# Changing a minibinder against a Treponema DUF7674 domain-containing protein

The target is a DUF7674 domain-containing protein from Treponema.

Target sequence: MKEFLNNLFNLFPAFKNRLGWDIEEFPYCFFGEFALFINDNKVSIDMQSVNYIINLFLTSSFQPGDKENIIIVGFLEVLHDDIDTYNKLKENSNNELKEIFNKYLNKW

Starting binder sequence: MSKRERFLKRLIARLEDFIEAGKSGKPPFVYAPFAEDKEELEYMVERAEKEVEFAKELLEAEEA

Co-folded model of the target and the binder:
């Protein structure tokens, strides 16, 4: 998780200021806050960077059986509250994140 | 209601549904499968219970 957090805070330094808990303890709350941050800053957020960081999480050593549910329930459901932002991420998705969209969310 | 308040209420509801399904064997799956085996499911339920309590604390702070 150190590599993930280093990359996340390098790409999104302003997000670091919104946190007060550990991703390994409260991952759903962590990614929900990240989605809120993205929706609050959508005109300045690079969706290719968002795709990269979500894929970095999905390929990380974080517990595998949980990662897809964390991204769907914690992150993507919150992002979907801003449909333009959600669709822009979907259009910029590749690899593991694209598989989530195709496998579970095709009919959203 | 704030965006964070809406997020926290929705998350609590989602995780409580996952917890109930895990304890009762009923599948309220909308998205991904919850677990591959019983031991993994019990672990995920325990983690969800801890995170629900945390999310409720965050929600109380947001509403204060």
């Amino acid at each position: 998780m150190k590599e993930f957090l280093n990359n996340l805070f390098n790409l999104f330094p302003a997000f670091k200021n919104r946190l007060g808990w550990d991703i390994e303890e409260f991952p759903y709350c962590f990614f929900g806050e990240f989605a809120l941050f993205i929706n609050d800053n959508k005109v300045s957020i690079d969706m290719q960077s968002v795709n990269y960081i979500i894929n970095l999480f999905l390929t990380s050593s974080f517990q595998p059986g949980d990662k897809e549910n964390i991204i769907i329930v914690g992150f993507l459901e919150v992002l979907h509250d801003d449909i333009d932002t959600y669709n822009k991420l979907k259009e910029n998705s590749n690899n593991e994140l694209k598989e989530i969209f195709n496998k579970y969310l095709n009919k959203w | 209601m704030s965006k964070r308040e809406r997020f926290l209420k929705r998350l609590i509801a989602r995780l409580e549904d996952f917890i109930e399904a895990g304890k009762s064997g009923k599948p309220p799956f909308v998205y991904a499968p919850f677990a591959e085996d019983k031991e993994e499911l019990e672990y995920m339920v325990e983690r969800a219970e801890k995170e629900v309590e945390f999310a409720k604390e965050l929600l109380e702070a947001e509403e204060a």

Every structure and binding outcome described here is computed rather than measured.

## Step 1: leucine 11 to lysine, glutamate 51 to arginine

This pair ranks far worse than the starting binder, which remains the baseline. Originally, the binder's Leu11 lies against target Tyr28 and Cys29, while its Glu51 hydrogen-bonds to their backbone and touches target Phe26 and Pro27. The model cannot place the variant reliably. Two positive charges plausibly suit this largely nonpolar patch poorly, though their effects cannot be separated.

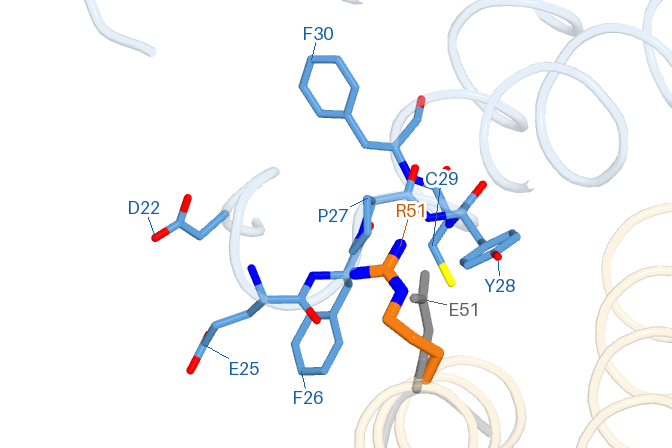
Glutamate 51 to arginine, overlaid on the earlier pose near target Phe26, Tyr28 and Cys29, with the old side chain gray, the new one orange and the target blue. Only one of the repeated predictions is pictured each time, with dashes for its possible hydrogen bonds; the text goes by what most predictions agree on, which may be fewer bonds.

## Step 2: phenylalanine 7 to tyrosine, tyrosine 31 to proline

The result is a predicted gain, and both changes enter the baseline. On the binder's first helix, Tyr7 keeps the old ring's contacts with target Gly32, Leu36 and Val78, and its hydroxyl allows a hydrogen bond to target Glu33. In the loop, Pro31 retains only target Ile72, giving up Tyr31's broad packing and hydrogen bond to target Glu77. The new bond or a stiffer loop could explain the gain, but neither change is tested alone.

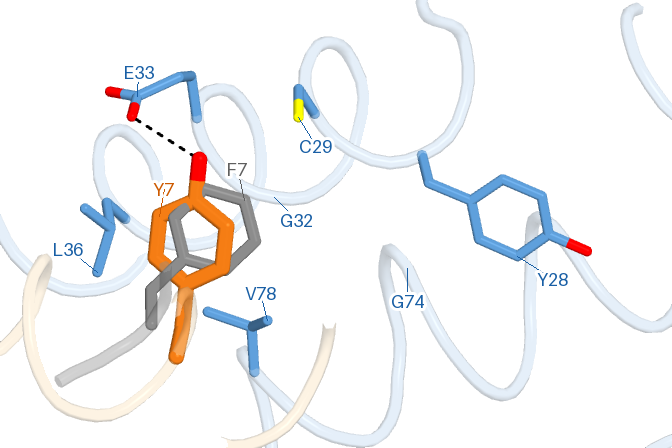
Phenylalanine 7 to tyrosine, among target Gly32, Glu33, Leu36 and Val78.

## Step 3: leucine 15 to valine, phenylalanine 54 to methionine

By the model, this variant is far less likely to bind, so the baseline stands. Binder Val15 still touches target Tyr28, and Met54, on the second helix, still meets target Trp21, Phe26 and Cys29. These unchanged partners do not explain the loss, although a shorter branch or a missing ring might fit them less closely.

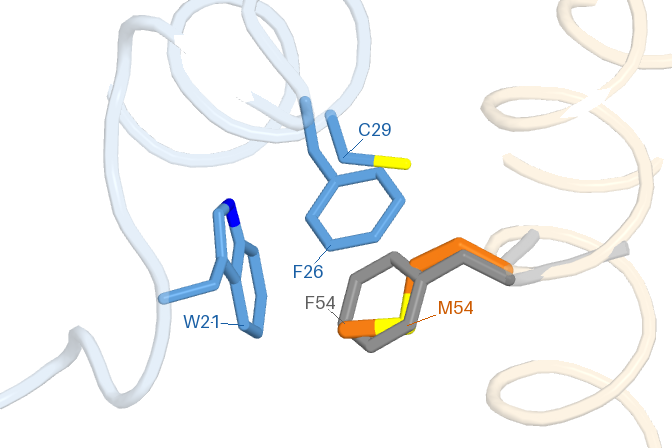
Phenylalanine 54 to methionine, beside target Trp21, Phe26 and Cys29.

## Step 4: methionine 44 to glutamine, glutamate 51 to lysine

A large predicted loss follows, and neither change is kept. In the baseline, binder Met44 rests against target Asp66; the variant has no dependable pose. As in step 1, a positive side chain replaces binder Glu51. Its carboxylate can accept hydrogen bonds from backbone NH groups and lysine's amine cannot, which may contribute.

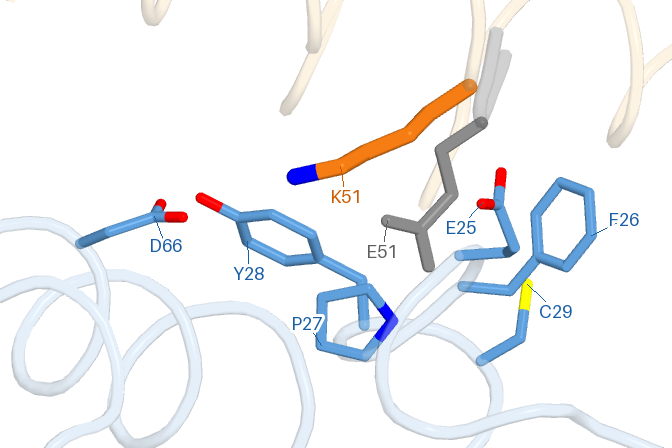
Glutamate 51 to lysine, near target Phe26, Tyr28 and Cys29.

## Step 5: arginine 14 to tyrosine

The ranking is essentially unchanged, and the baseline keeps arginine. Binder Arg14 forms a salt bridge with target Glu77 and touches target Val73. Tyrosine preserves the Val73 contact and trades the bridge for a hydrogen bond to target Asn69, apparently an even exchange in this design.

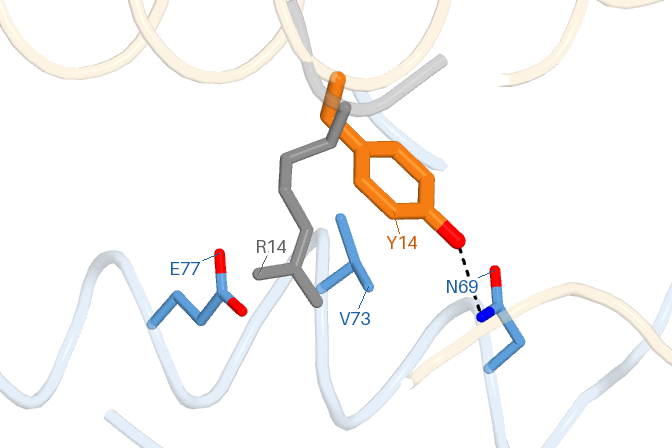
Arginine 14 to tyrosine, with target Asn69, Val73 and Glu77.

## Step 6: leucine 15 to alanine, glutamate 51 to aspartate

Together these rank far worse and are dropped. Binder Ala15 loses leucine's steady contact with target Tyr28. Binder Asp51 keeps the backbone hydrogen bonds but no longer packs against target Pro27 or Cys29. Preserving the charge is not enough in this pair, perhaps because both side chains are shorter.

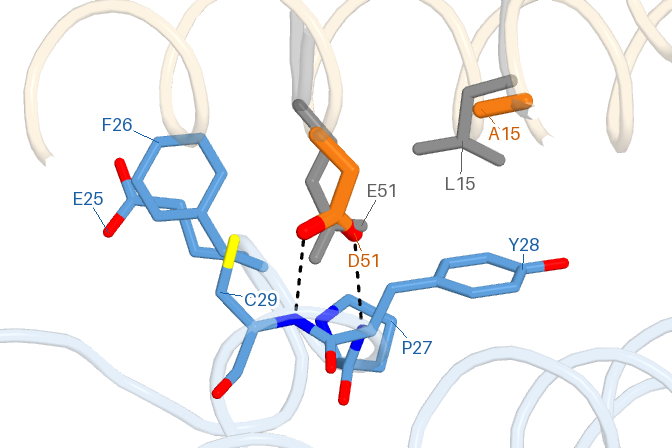
Glutamate 51 to aspartate and leucine 15 to alanine, around target Phe26, Pro27, Tyr28 and Cys29.

## Step 7: tyrosine 7 to aspartate, glutamate 51 to leucine

The model rates binding far less likely, leaving the baseline intact. No reliable pose emerges. Binder Asp7 would replace a well-packed ring with a negative charge near target Glu33, while the side chain of binder Leu51 cannot hydrogen-bond to the target backbone. Either could be costly.

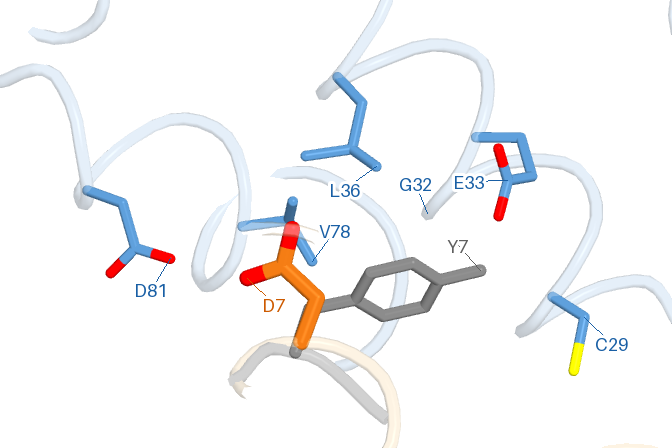
Tyrosine 7 to aspartate, overlaid on the earlier pose near target Gly32, Glu33, Leu36 and Val78.

## Step 8: leucine 11 to phenylalanine

This single change brings a large predicted loss and is discarded. The ring keeps leucine's partners, target Tyr28 and Cys29, and also reaches target Val73. However, binder Tyr7 loses its hold on target Glu33, and binder Arg4 leaves target Leu36. The extra bulk may disturb how the first helix sits.

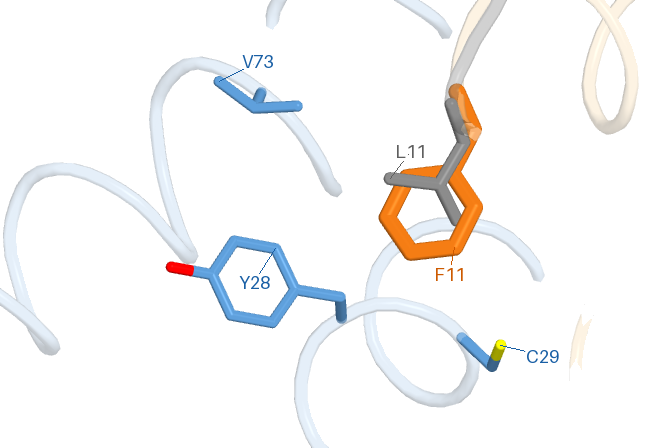
Leucine 11 to phenylalanine, against target Tyr28, Cys29 and Val73.

## Step 9: phenylalanine 34 to isoleucine

The design ranks far better and becomes the baseline. Phe34, in the binder's loop, has no lasting target contact, whereas Ile34 hydrogen-bonds through its backbone to target Asp66. Its branched side chain may favor a useful loop shape. The contacts alone hardly explain so large a gain, since others disappear, including binder Pro33's with target Tyr104.

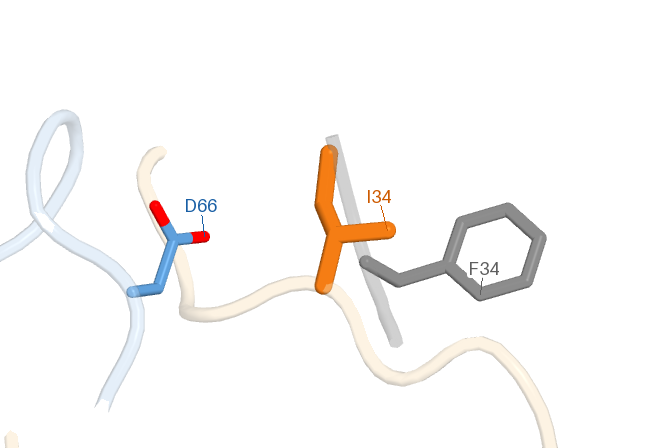
Phenylalanine 34 to isoleucine, beside target Asp66.

## Step 10: phenylalanine 54 to lysine

Binding becomes far less likely by the model, so phenylalanine stays. Binder Lys54 still touches target Trp21 and Phe26 but loses Cys29, and binder Ile34's backbone bond also disappears. A flexible, charged chain is probably a poor substitute for a flat ring in this aromatic cluster.

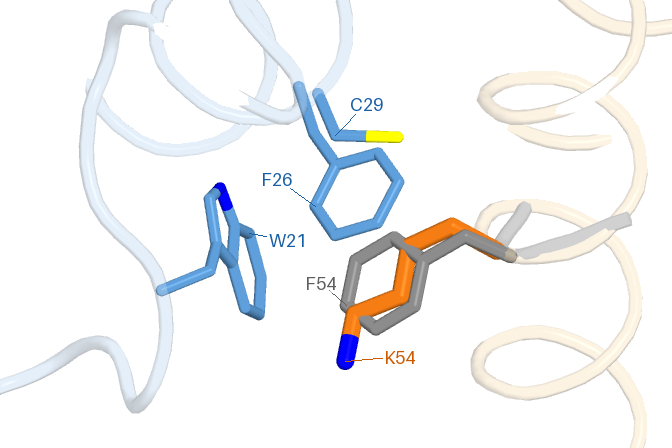
Phenylalanine 54 to lysine, near target Trp21, Phe26 and Cys29.

## Step 11: arginine 14 to histidine, phenylalanine 54 to tyrosine

This combination ranks worse and is not adopted. Binder His14 replaces the salt bridge to target Glu77 with a hydrogen bond. Binder Tyr54 keeps phenylalanine's partners, but neighboring Leu58 loses target Trp21. The missing bridge or the added hydroxyl could be responsible.

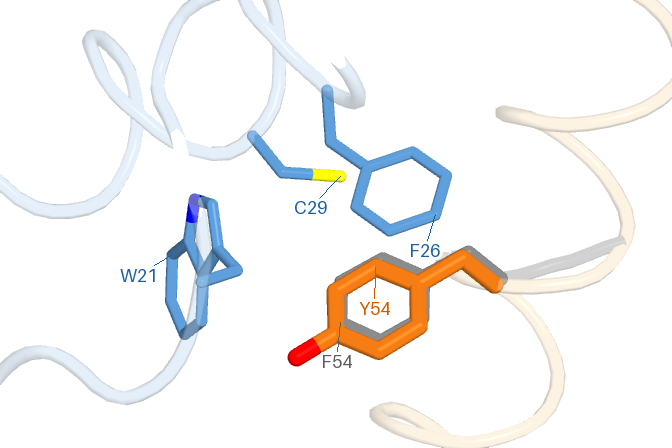
Phenylalanine 54 to tyrosine, with target Trp21, Phe26 and Cys29.

## Step 12: arginine 14 to tyrosine, isoleucine 34 to arginine

The outcome is a predicted loss, and the baseline holds. Binder Tyr14 again exchanges target Glu77 for Asn69. Binder Arg34 keeps the backbone bond and adds salt bridges to target Asp66 and Glu68, but lies near the like charge of target Lys103. The new bridges do not add up to an improvement for the pair.

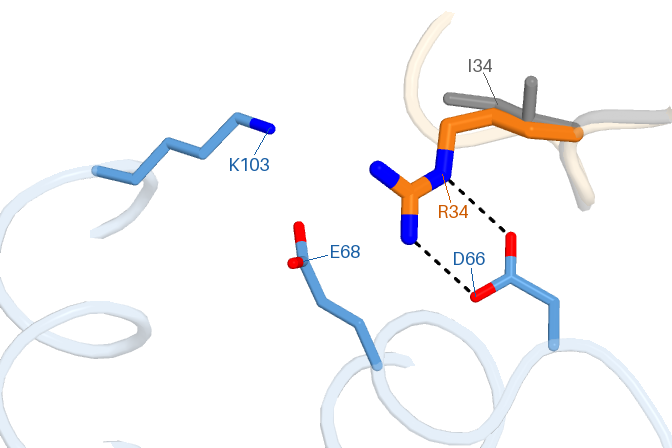
Isoleucine 34 to arginine, among target Asp66, Glu68 and Lys103.

## Step 13: leucine 15 to valine

Alone, this change ranks far worse, and leucine is retained. Binder Val15 still touches target Tyr28, so the contacts offer no explanation. Valine's shorter reach and lower helix propensity are possible causes. This change could account for step 3's loss, leaving methionine's effect there unknown.

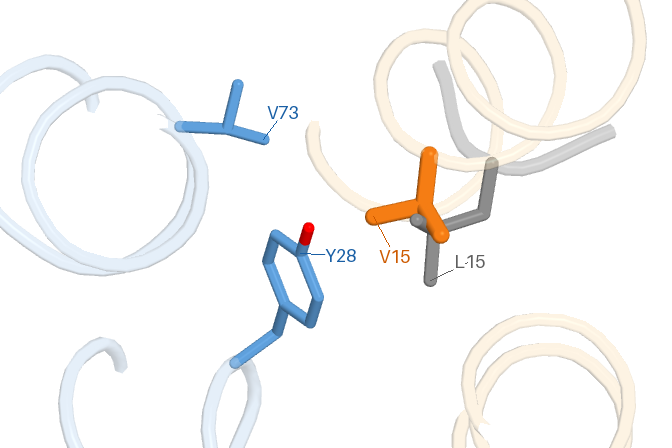
Leucine 15 to valine, beside target Tyr28 and Val73.

## Step 14: arginine 47 to tyrosine, glutamate 51 to isoleucine

The predicted loss is large, and both changes are set aside. On the second helix, Tyr47 keeps arginine's hydrogen bond to the target Glu24 backbone and gains packing with target Pro27 and Gly65, but loses the bond to target Pro64. Binder Ile51 forfeits the bonds to target Tyr28 and Cys29. Nonpolar contact seemingly fails to compensate for these polar links.

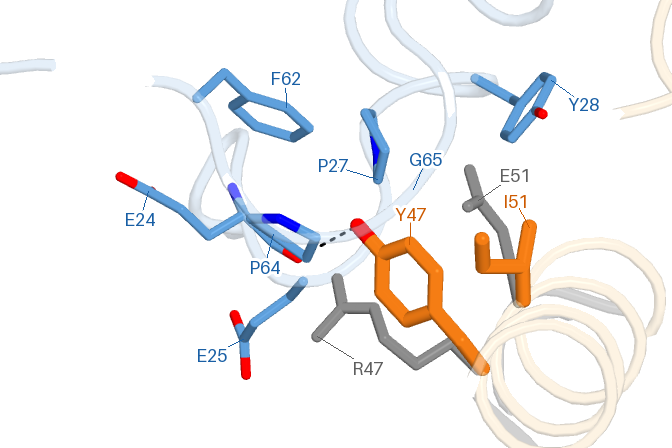
Arginine 47 to tyrosine and glutamate 51 to isoleucine, near target Glu24, Pro27, Tyr28 and Pro64.

## Step 15: arginine 14 to tyrosine

Against the present baseline, this change ranks worse and is left out. Binder Tyr14 makes the same trade as in step 5, and binder Tyr43 also loses target Pro64. A change that was neutral with Phe34 is thus unfavorable with Ile34, for reasons the contacts leave unclear. Step 12's loss therefore need not come from Arg34.

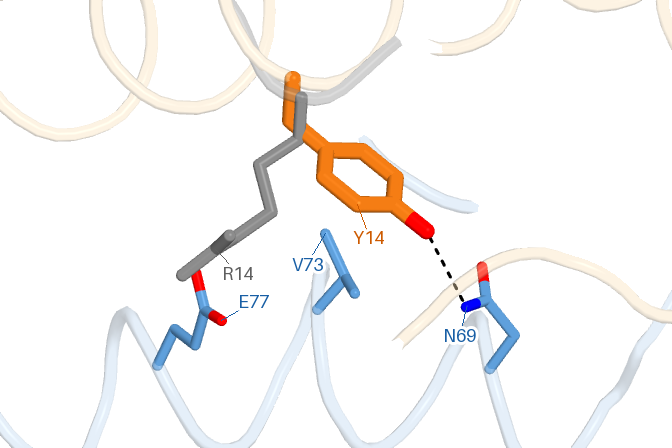
Arginine 14 to tyrosine, near target Asn69, Val73 and Glu77.

## Step 16: alanine 55 to methionine

The model finds this variant far less likely to bind, so alanine remains. Ala55, on the binder's second helix, only grazes target Cys29. Methionine packs against it, but binder Leu58 loses that contact and binder Arg4 loses packing with target Glu33. The larger side chain may crowd an already filled space.

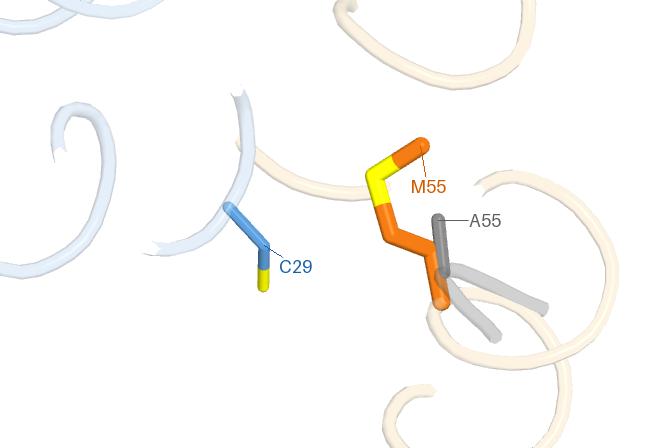
Alanine 55 to methionine, next to target Cys29.

## The final design and what the target wants

The best design, from step 9, ranks far better than the start and has a confidently predicted interface. It carries phenylalanine 7 to tyrosine, tyrosine 31 to proline and phenylalanine 34 to isoleucine.

Final binder sequence: MSKRERYLKRLIARLEDFIEAGKSGKPPFVPAPIAEDKEELEYMVERAEKEVEFAKELLEAEEA

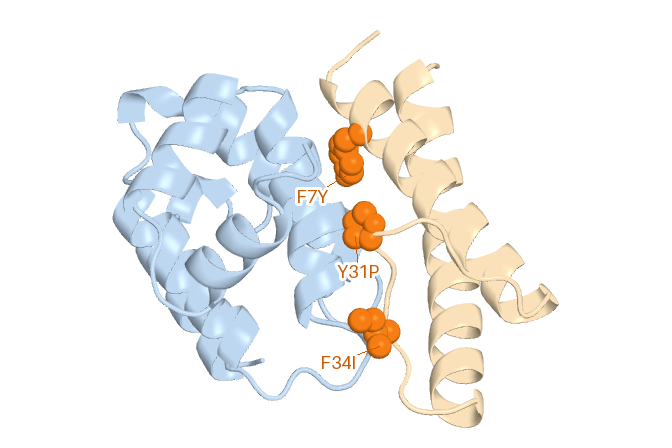
The final complex, with the target pale blue, the binder pale orange and side chains that differ from the start as orange spheres.

The predictions favor closely fitted nonpolar side chains around target Trp21, Phe26, Tyr28 and Cys29: leucine at binder positions 11 and 15, phenylalanine at 54 and a small alanine at 55, with Leu58 alongside. They also favor binder Glu51, which hydrogen-bonds to the backbone of this patch. Every variant replacing it ranks far worse, though each carries a second change.

Around this core, the model prefers binder Arg14 opposite target Glu77, and isoleucine over phenylalanine at loop position 34 near target Asp66. Binder Tyr7, joining ring packing with a hydrogen bond to target Glu33, is favored together with Pro31. Binder Lys3, Arg4 and Arg10 pair with target Asp40, Glu33 and Asp81 but are never varied.

The predictions argue against extra bulk at binder positions 11 and 55, a shorter side chain at 15 and positive charge in the nonpolar patch. On this target, gaining a contact does not by itself improve predicted binding.